The starting design was a 119-residue nanobody set against an HTH arsR-type domain-containing protein from unclassified Candidatus Saccharibacteria.

Target sequence: MMNVRQVEKIVKGFANRRRIQILMIIENNPGITLYEIAQKAKIRFRNASEHTRKLAEAELIVKKYKAQTVEHRLTDRGRKALKFCRIIE

Starting nanobody: QVQLVESGGGLVQPGGSLRLSCAASGSTSSIHSMGWYRQAPGEQRESVASMFIDGNAYYADSVKGRFTISRDNAKNTVALQMNSLKPEDTAVYYCHAVSDYSGDFYQYWGQGTQVTVSS

Predicted complex (target, then binder):
Amino acid sequence: MMNVRQVEKIVKGFANRRRIQILMIIENNPGITLYEIAQKAKIRFRNASEHTRKLAEAELIVKKYKAQTVEHRLTDRGRKALKFCRIIE
Amino acid sequence: QVQLVESGGGLVQPGGSLRLSCAASGSTSSIHSMGWYRQAPGEQRESVASMFIDGNAYYADSVKGRFTISRDNAKNTVALQMNSLKPEDTAVYYCHAVSDYSGDFYQYWGQGTQVTVSS
């Protein structure tokens, strides 16, 4: 039986135009920094920080914290979320 | 511009504790991380710990489990609790901040505070 609460959490994590864009950016640039995400998505740094926080909470990305920066990679779930998006567009 | 002022350094015995504090002033709304670097005589400056705006922290391997970084966002301060201090922790500790203002990335440094761990 499907865990609907878990599915809701995952879907809400990427049900946003900007967060789908950011997932695609990370897919194409594994290890990308938050600054680079903000530049490529053409959004402010704080907005990128909020979106990536929500993506991480939904387990769609993982963050690796470095001394001065945070590196971002997709999880398996994040890759599946993008595959779903491509199937239904 | 951001100015950083450190405090809390001093002399302590091995196994002792110290708490460093750093206050940021000026254009602080754009700060996305604050943290600490240290430099021992004749060595390169190295990262110790950083606190990011999402509440997560980075720690150098040499201090994990002994040092804890924390942040008071209301006061734009960051603190470093240093426990189980060793002689090799002796260094000048510098507060460091990173900001993003209008898409420009800036780094700021404090003047440093001496930590000495000695018998």

Numbering runs sequentially along each chain and follows no antibody scheme. Nothing here was measured: the structures were predicted, and each change was judged by how the computed interface responded.

The nanobody sat across two patches. Its CDR2 lay against the target's stretch from K63 to V70, two strands and the loop between them, while framework Y37 and CDR3 residues H96 and Q107 met target Q68 in that loop. CDR1 and another part of CDR3 faced the target's helices at Y35, F45 and R46. Each trial altered the running best, which at first was this design.

## Trial 1: H32R/H96R

H32R/H96R ranked lower than the starting design. H32 in CDR1 had packed on target F45, and H96 in CDR3 on target Q68. The variant had no reliable pose, so its new contacts were unknown. Arginine is longer than histidine and positively charged, which may have suited this lysine- and arginine-rich target poorly.

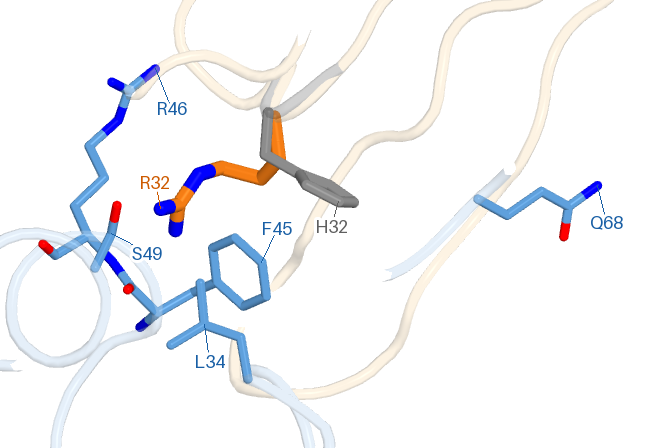
H32R near target F45, R46 and Q68, with the old side chain gray, the new one orange and target residues blue. In every panel, a dashed line is a polar contact in that particular model; a bond that most other predictions lack is treated as absent in the text.

## Trial 2: F52E/H96F

F52E/H96F also ranked lower. The ring of F52 in CDR2 had rested against target Y65, Q68, T69 and V70. Glutamate offered a charge in place of that broad nonpolar surface, a plausible reason why no dependable pose emerged. The larger ring at 96, beside target Q68, could have contributed too.

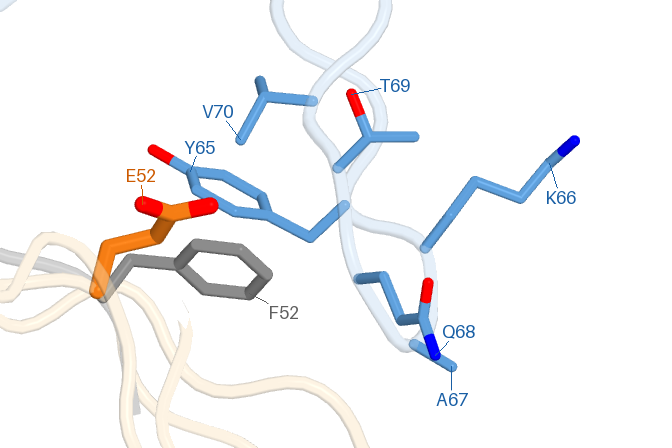
F52E beside the target stretch from Y65 to V70.

## Trial 3: N56V/Y58Q

With N56V/Y58Q, the design ranked lower. In CDR2, N56 had hydrogen-bonded to target Y65 and packed against it, while Y58 had covered target Y65, K66 and A67. Valine has no side-chain hydrogen-bonding group and glutamine has no ring, so both contacts were at risk. The variant's placement was uncertain.

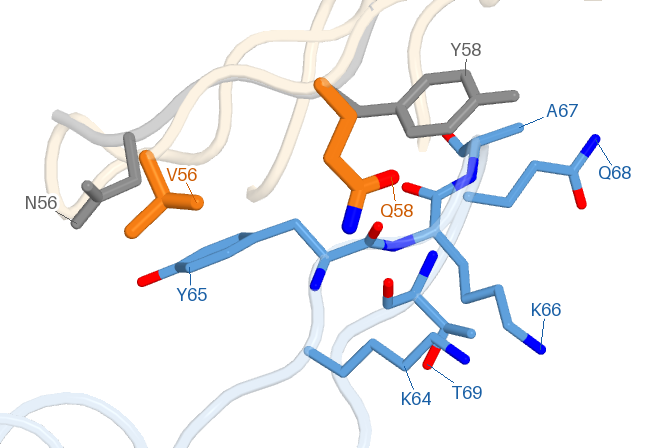
N56V and Y58Q near target Y65, K66 and A67.

## Trial 4: A57G/D100N

A57G/D100N ranked below the running best. A57 in CDR2 had only grazed target Y65, and D100 in CDR3 had packed on target F45. One change loosened the backbone and the other removed a negative charge. The old contacts did not explain why such modest changes left the pose unresolved.

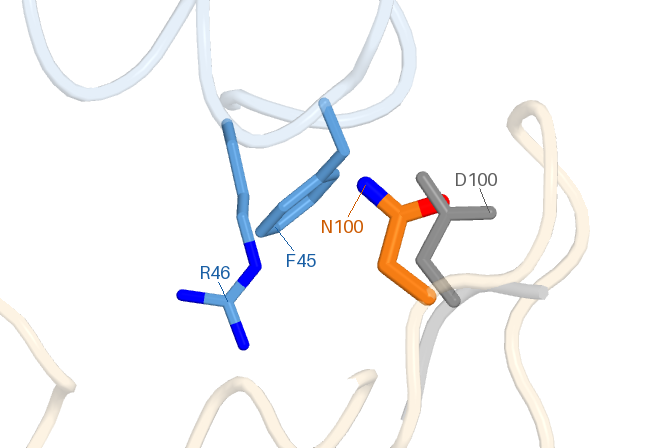
D100N near target F45 and R46.

## Trial 5: N56D/G103A

The pair N56D/G103A ranked lower. Aspartate kept the shape of N56 beside target Y65 but replaced its amide with a charge. G103 in CDR3 had hydrogen-bonded to target Y35 through its backbone, which alanine could in principle still do. Without a trustworthy pose, the cause remained open.

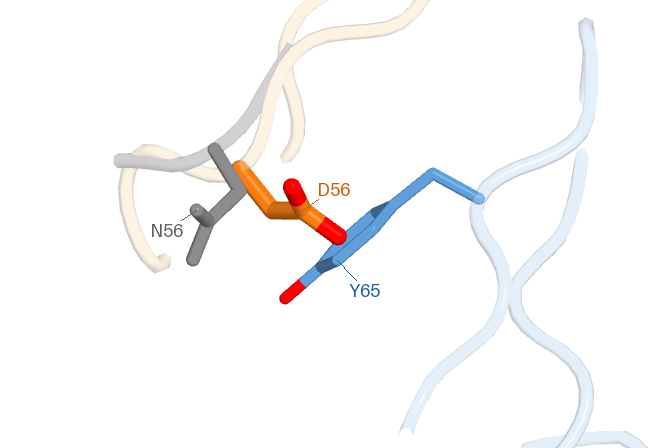
N56D beside target Y65.

## Trial 6: N56G/H96L

N56G/H96L ranked higher and became the running best. Glycine at 56 gave up the hydrogen bond and packing with target Y65, keeping only a faint touch, so those contacts were evidently dispensable here. L96 packed on target Q68 as histidine had. Leucine may have fitted that spot more comfortably, or glycine may have relaxed the CDR2 turn. Both changes were carried forward.

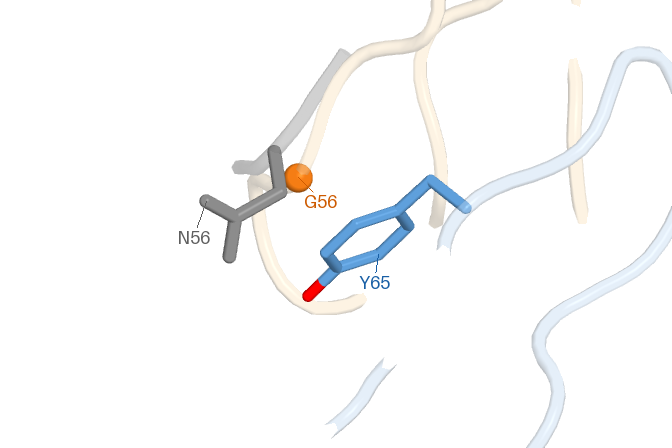
N56G beside target Y65.

## Trial 7: H32L/D54Y

H32L/D54Y ranked far lower than the new running best. D54 in CDR2 had formed a salt bridge with target K63, besides hydrogen-bonding to and packing on target Y65. Tyrosine could not supply that charge, and leucine at 32 took away the ring facing target F45. Either loss might explain the lack of a credible pose.

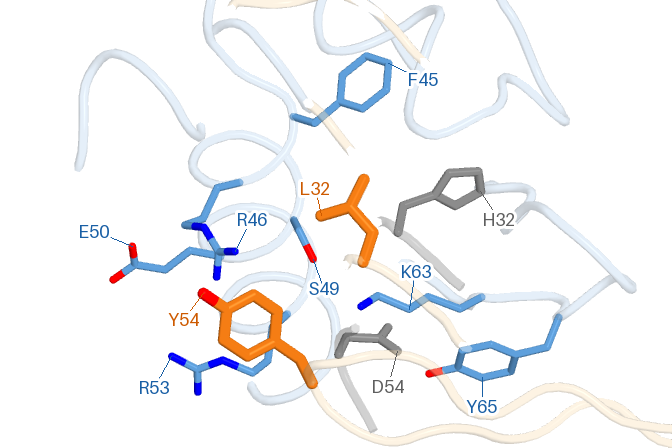
D54Y and H32L with target F45, R46, K63 and Y65.

## Trial 8: S50L/I53K

After S50L/I53K, the design ranked far lower and could not be placed with confidence. The small hydroxyl of S50 in CDR2 had hydrogen-bonded to the backbone of target A67, where leucine probably needed too much room. I53 had only brushed target R46 and S49, but lysine there would have brought a positive charge near the arginine.

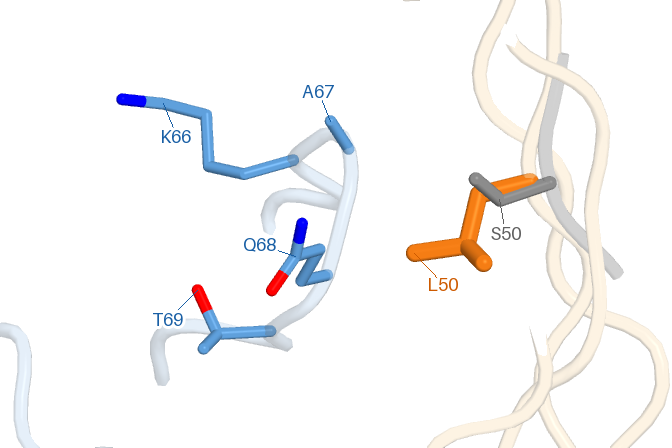
S50L near target K66, A67 and Q68.

## Trial 9: F52Y/G103H

F52Y/G103H ranked about level with the running best and was not kept. Y52 preserved the packing on target Y65, Q68, T69 and V70 and added hydrogen bonds to the target backbone from K66 to T69. H103 retained the backbone bond to target Y35. The new bonds brought no net gain, perhaps because burying a hydroxyl also costs its contacts with water.

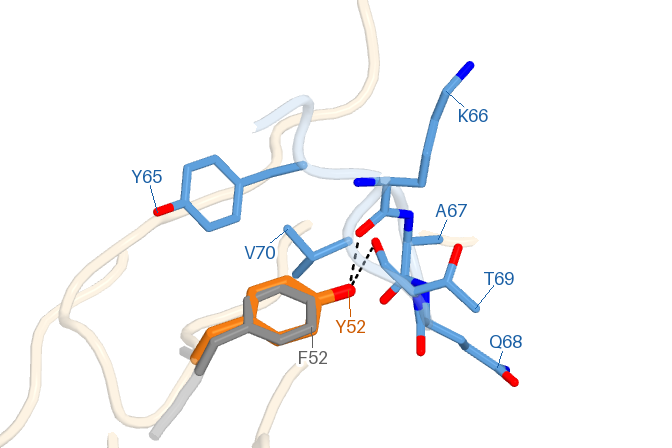
F52Y against the target stretch from Y65 to V70.

## Trial 10: S50A/G103I

S50A/G103I left the ranking essentially unchanged, and the running best stayed. A50 lost the hydrogen bond to target A67 and made only slight contact, suggesting that smallness mattered more there than the hydroxyl. I103 still bonded to target Y35 through its backbone, so that position had room for a sizeable side chain.

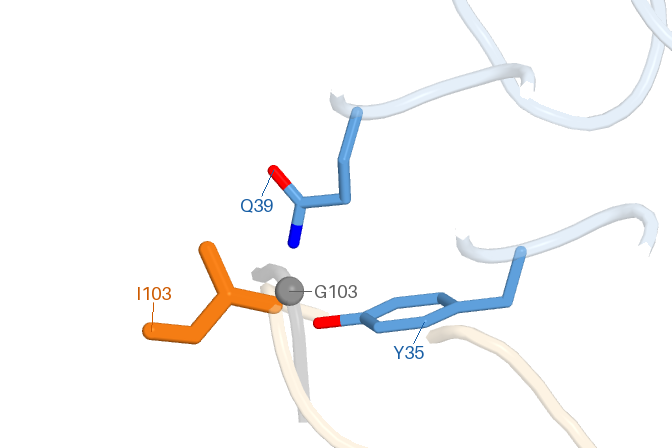
G103I near target Y35 and Q39.

## Trial 11: F52I/I53L

F52I/I53L ranked far lower, with no settled pose. Both positions stayed hydrophobic, but branched isoleucine could hardly reproduce the flat face that F52 had laid against target Y65 and its neighbours. I53 had been marginal at target R46 and S49, which made the lost ring the likelier cause, though this was not tested alone.

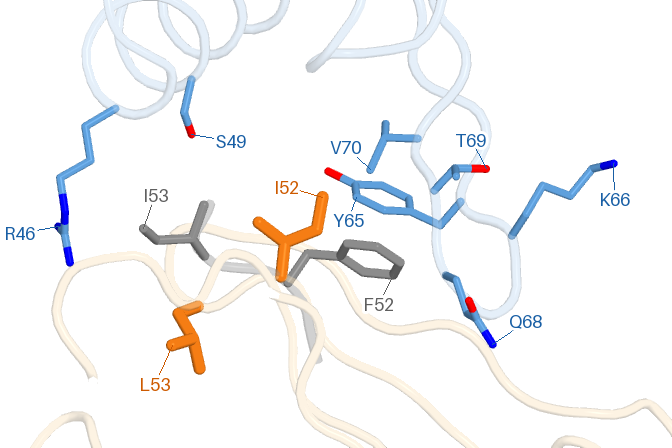
F52I and I53L with target R46, S49, Y65 and V70.

## Trial 12: S29W/D100E

The design carrying S29W/D100E ranked higher and took over as the running best. W29 in CDR1 kept the backbone hydrogen bond that serine had made to target R46, and E100 packed on target F45 as aspartate had. The unchanged partners did not explain the gain, although glutamate's extra methylene may have offered the ring more surface.

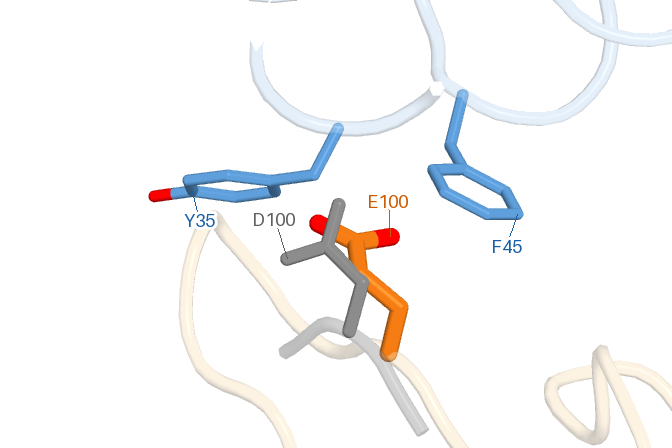
D100E near target Y35 and F45.

## Trial 13: S50I/G103E

S50I/G103E ranked far below that design and gave no reliable pose. Isoleucine put a branched side chain where serine had approached the backbone of target A67, again suggesting crowding. Position 103, by target Y35, had already accepted larger residues, though glutamate's charge was a new factor there.

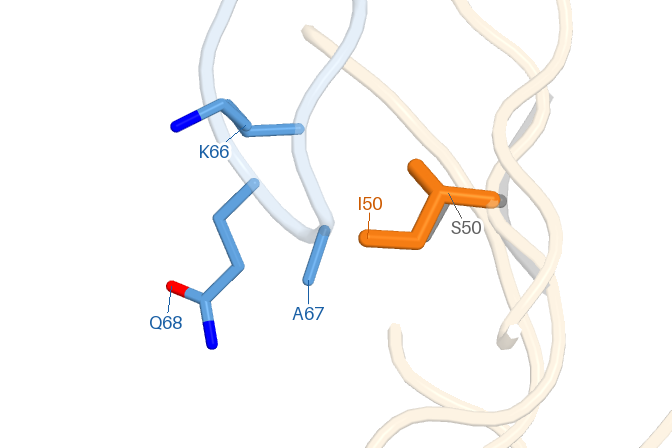
S50I near target K66, A67 and Q68.

## Trial 14: F52K/A57I

With F52K/A57I, the ranking fell much lower. Lysine replaced the ring on target Y65, Q68, T69 and V70 with a flexible, charged chain, close to the target's own lysines. Isoleucine added bulk where A57 had scarcely reached target Y65. The pose was uncertain, but the result fitted a need for an aromatic residue at 52.

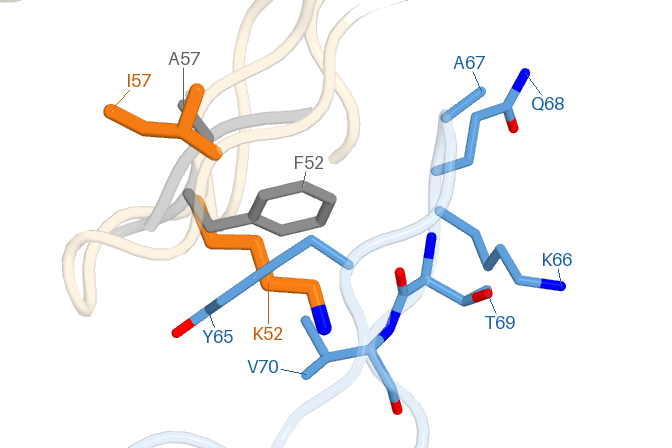
F52K and A57I beside the target stretch from Y65 to V70.

## Trial 15: S50D/Y58W

S50D/Y58W ranked far lower too. Aspartate brought a charge toward the backbone of target A67, whose carbonyl oxygen could have repelled it. Tryptophan kept position 58 aromatic but may have been too wide for the site on target Y65, K66 and A67. No convincing pose was available to test either idea.

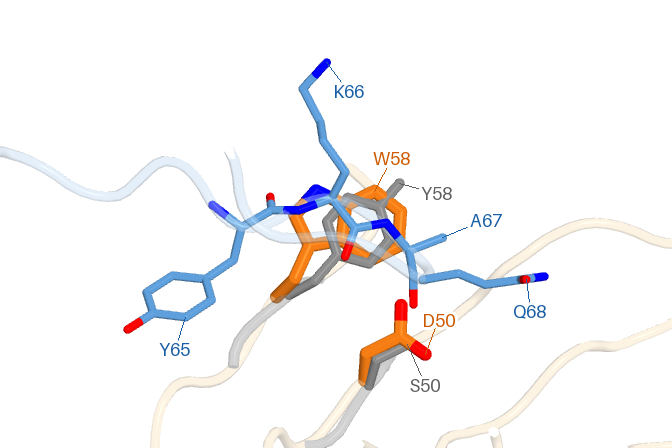
Y58W and S50D near target Y65, K66, A67 and Q68.

## Trial 16: S50N/G103A

The S50N/G103A variant ranked much lower and lacked a dependable pose. Asparagine can hydrogen-bond, but it is larger than the serine that had met target A67. Since histidine and isoleucine had preserved the bond from 103 to target Y35, alanine's size was an unlikely obstacle. Suspicion fell mainly on position 50.

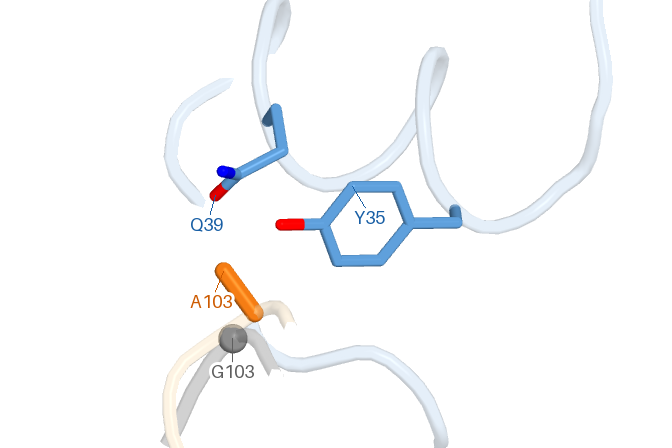
G103A near target Y35 and Q39.

## Trial 17: L96M/V98P

L96M/V98P ranked far lower. Both original CDR3 residues had packed on target Q68. Methionine is a fairly conservative replacement for leucine, whereas proline restricts the backbone and removes its amide hydrogen. A distorted CDR3 was therefore plausible, but the variant's placement was too doubtful to confirm it.

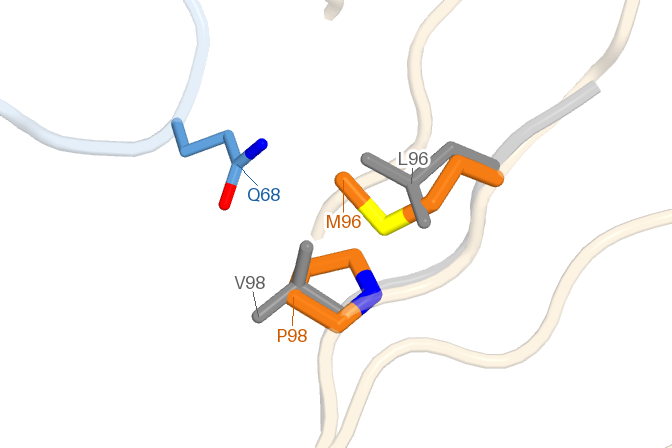
L96M and V98P beside target Q68.

## Trial 18: H32Y/S33L

H32Y/S33L ranked far higher, and both CDR1 changes entered the running best. Y32 packed on target F45 with a larger ring than histidine's. S33 had hardly reached target Q68, but L33 packed against it, while binder V98 lost its contact with that residue. The gain may have come from fuller packing on both patches, though neither change could be credited alone.

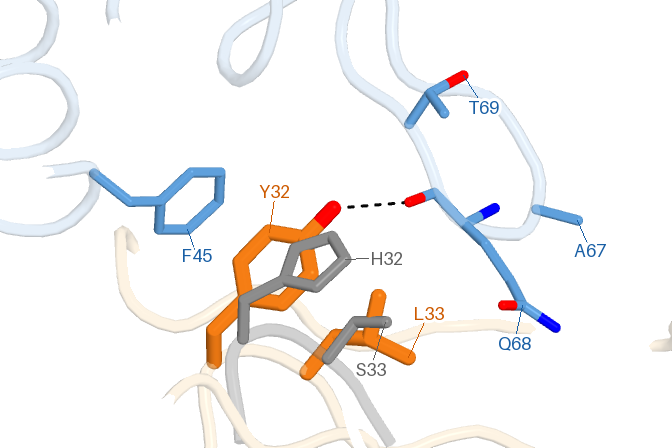
H32Y and S33L with target F45, A67, Q68 and T69.

## Trial 19: F52Y/E100D

F52Y/E100D ranked far lower than the running best, and its pose was unresolved. The changes added a hydroxyl to the ring on the target's loop and shortened the side chain on target F45. Each residue had been accommodated before, Y52 in trial 9 and D100 in the early designs. The old contacts did not explain the drop, but the altered CDR1 may have changed what fitted.

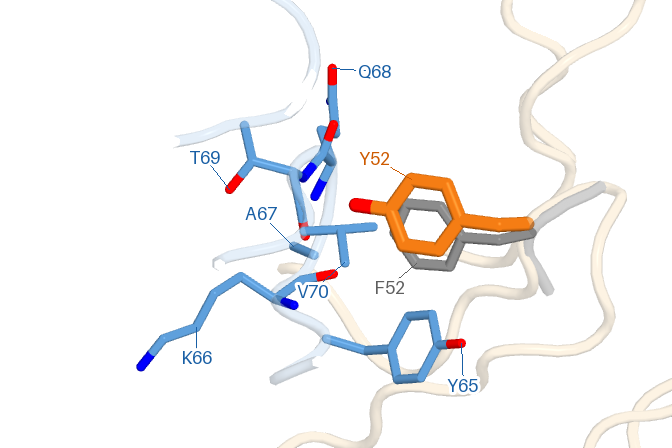
F52Y beside target Y65, Q68, T69 and V70.

## The final design and the target's preferences

The best design overall came from trial 18 and carried S29W/H32Y/S33L/N56G/D100E along with H96L. It ranked far higher than the start and had a confidently predicted interface, although W29 and L96 were no longer among its main contacts.

Final nanobody: QVQLVESGGGLVQPGGSLRLSCAASGSTWSIYLMGWYRQAPGEQRESVASMFIDGGAYYADSVKGRFTISRDNAKNTVALQMNSLKPEDTAVYYCLAVSEYSGDFYQYWGQGTQVTVSS

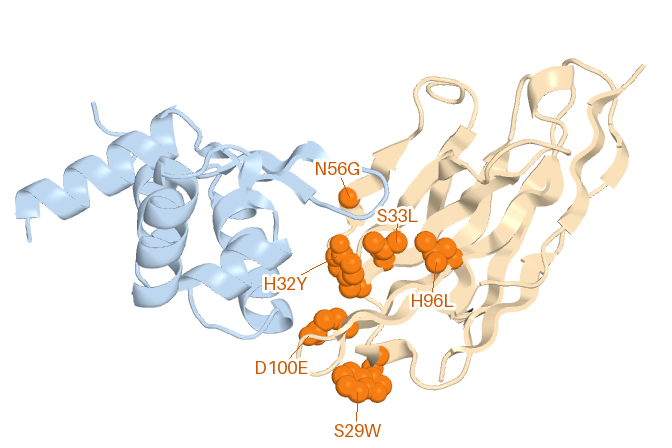
The whole final complex, with the target pale blue, the binder pale orange and the side chains that differ from the start as orange spheres.

On the target's strands and loop, the predictions favored an aromatic ring at binder position 52, with phenylalanine the safest, and a small serine or alanine at 50. They also favored keeping Y58 against target Y65 and D54 paired with target K63. Target Q68 was met by packing from L33 and hydrogen bonds from Y37 and Q107, the latter pair never varied. Glycine served at 56, and leucine at 96.

On the helices, the favored arrangement surrounded target F45 with Y32, E100 and F105, the last also packing on target Y35. Position 103 had made its contact through the backbone and accepted some larger side chains.

The predictions argued against anything larger than serine at 50, a nonaromatic residue at 52, added positive charges at the interface and, more tentatively, proline at 98. Because every trial paired its changes, the patterns repeated at 50 and 52 were the firmest guides.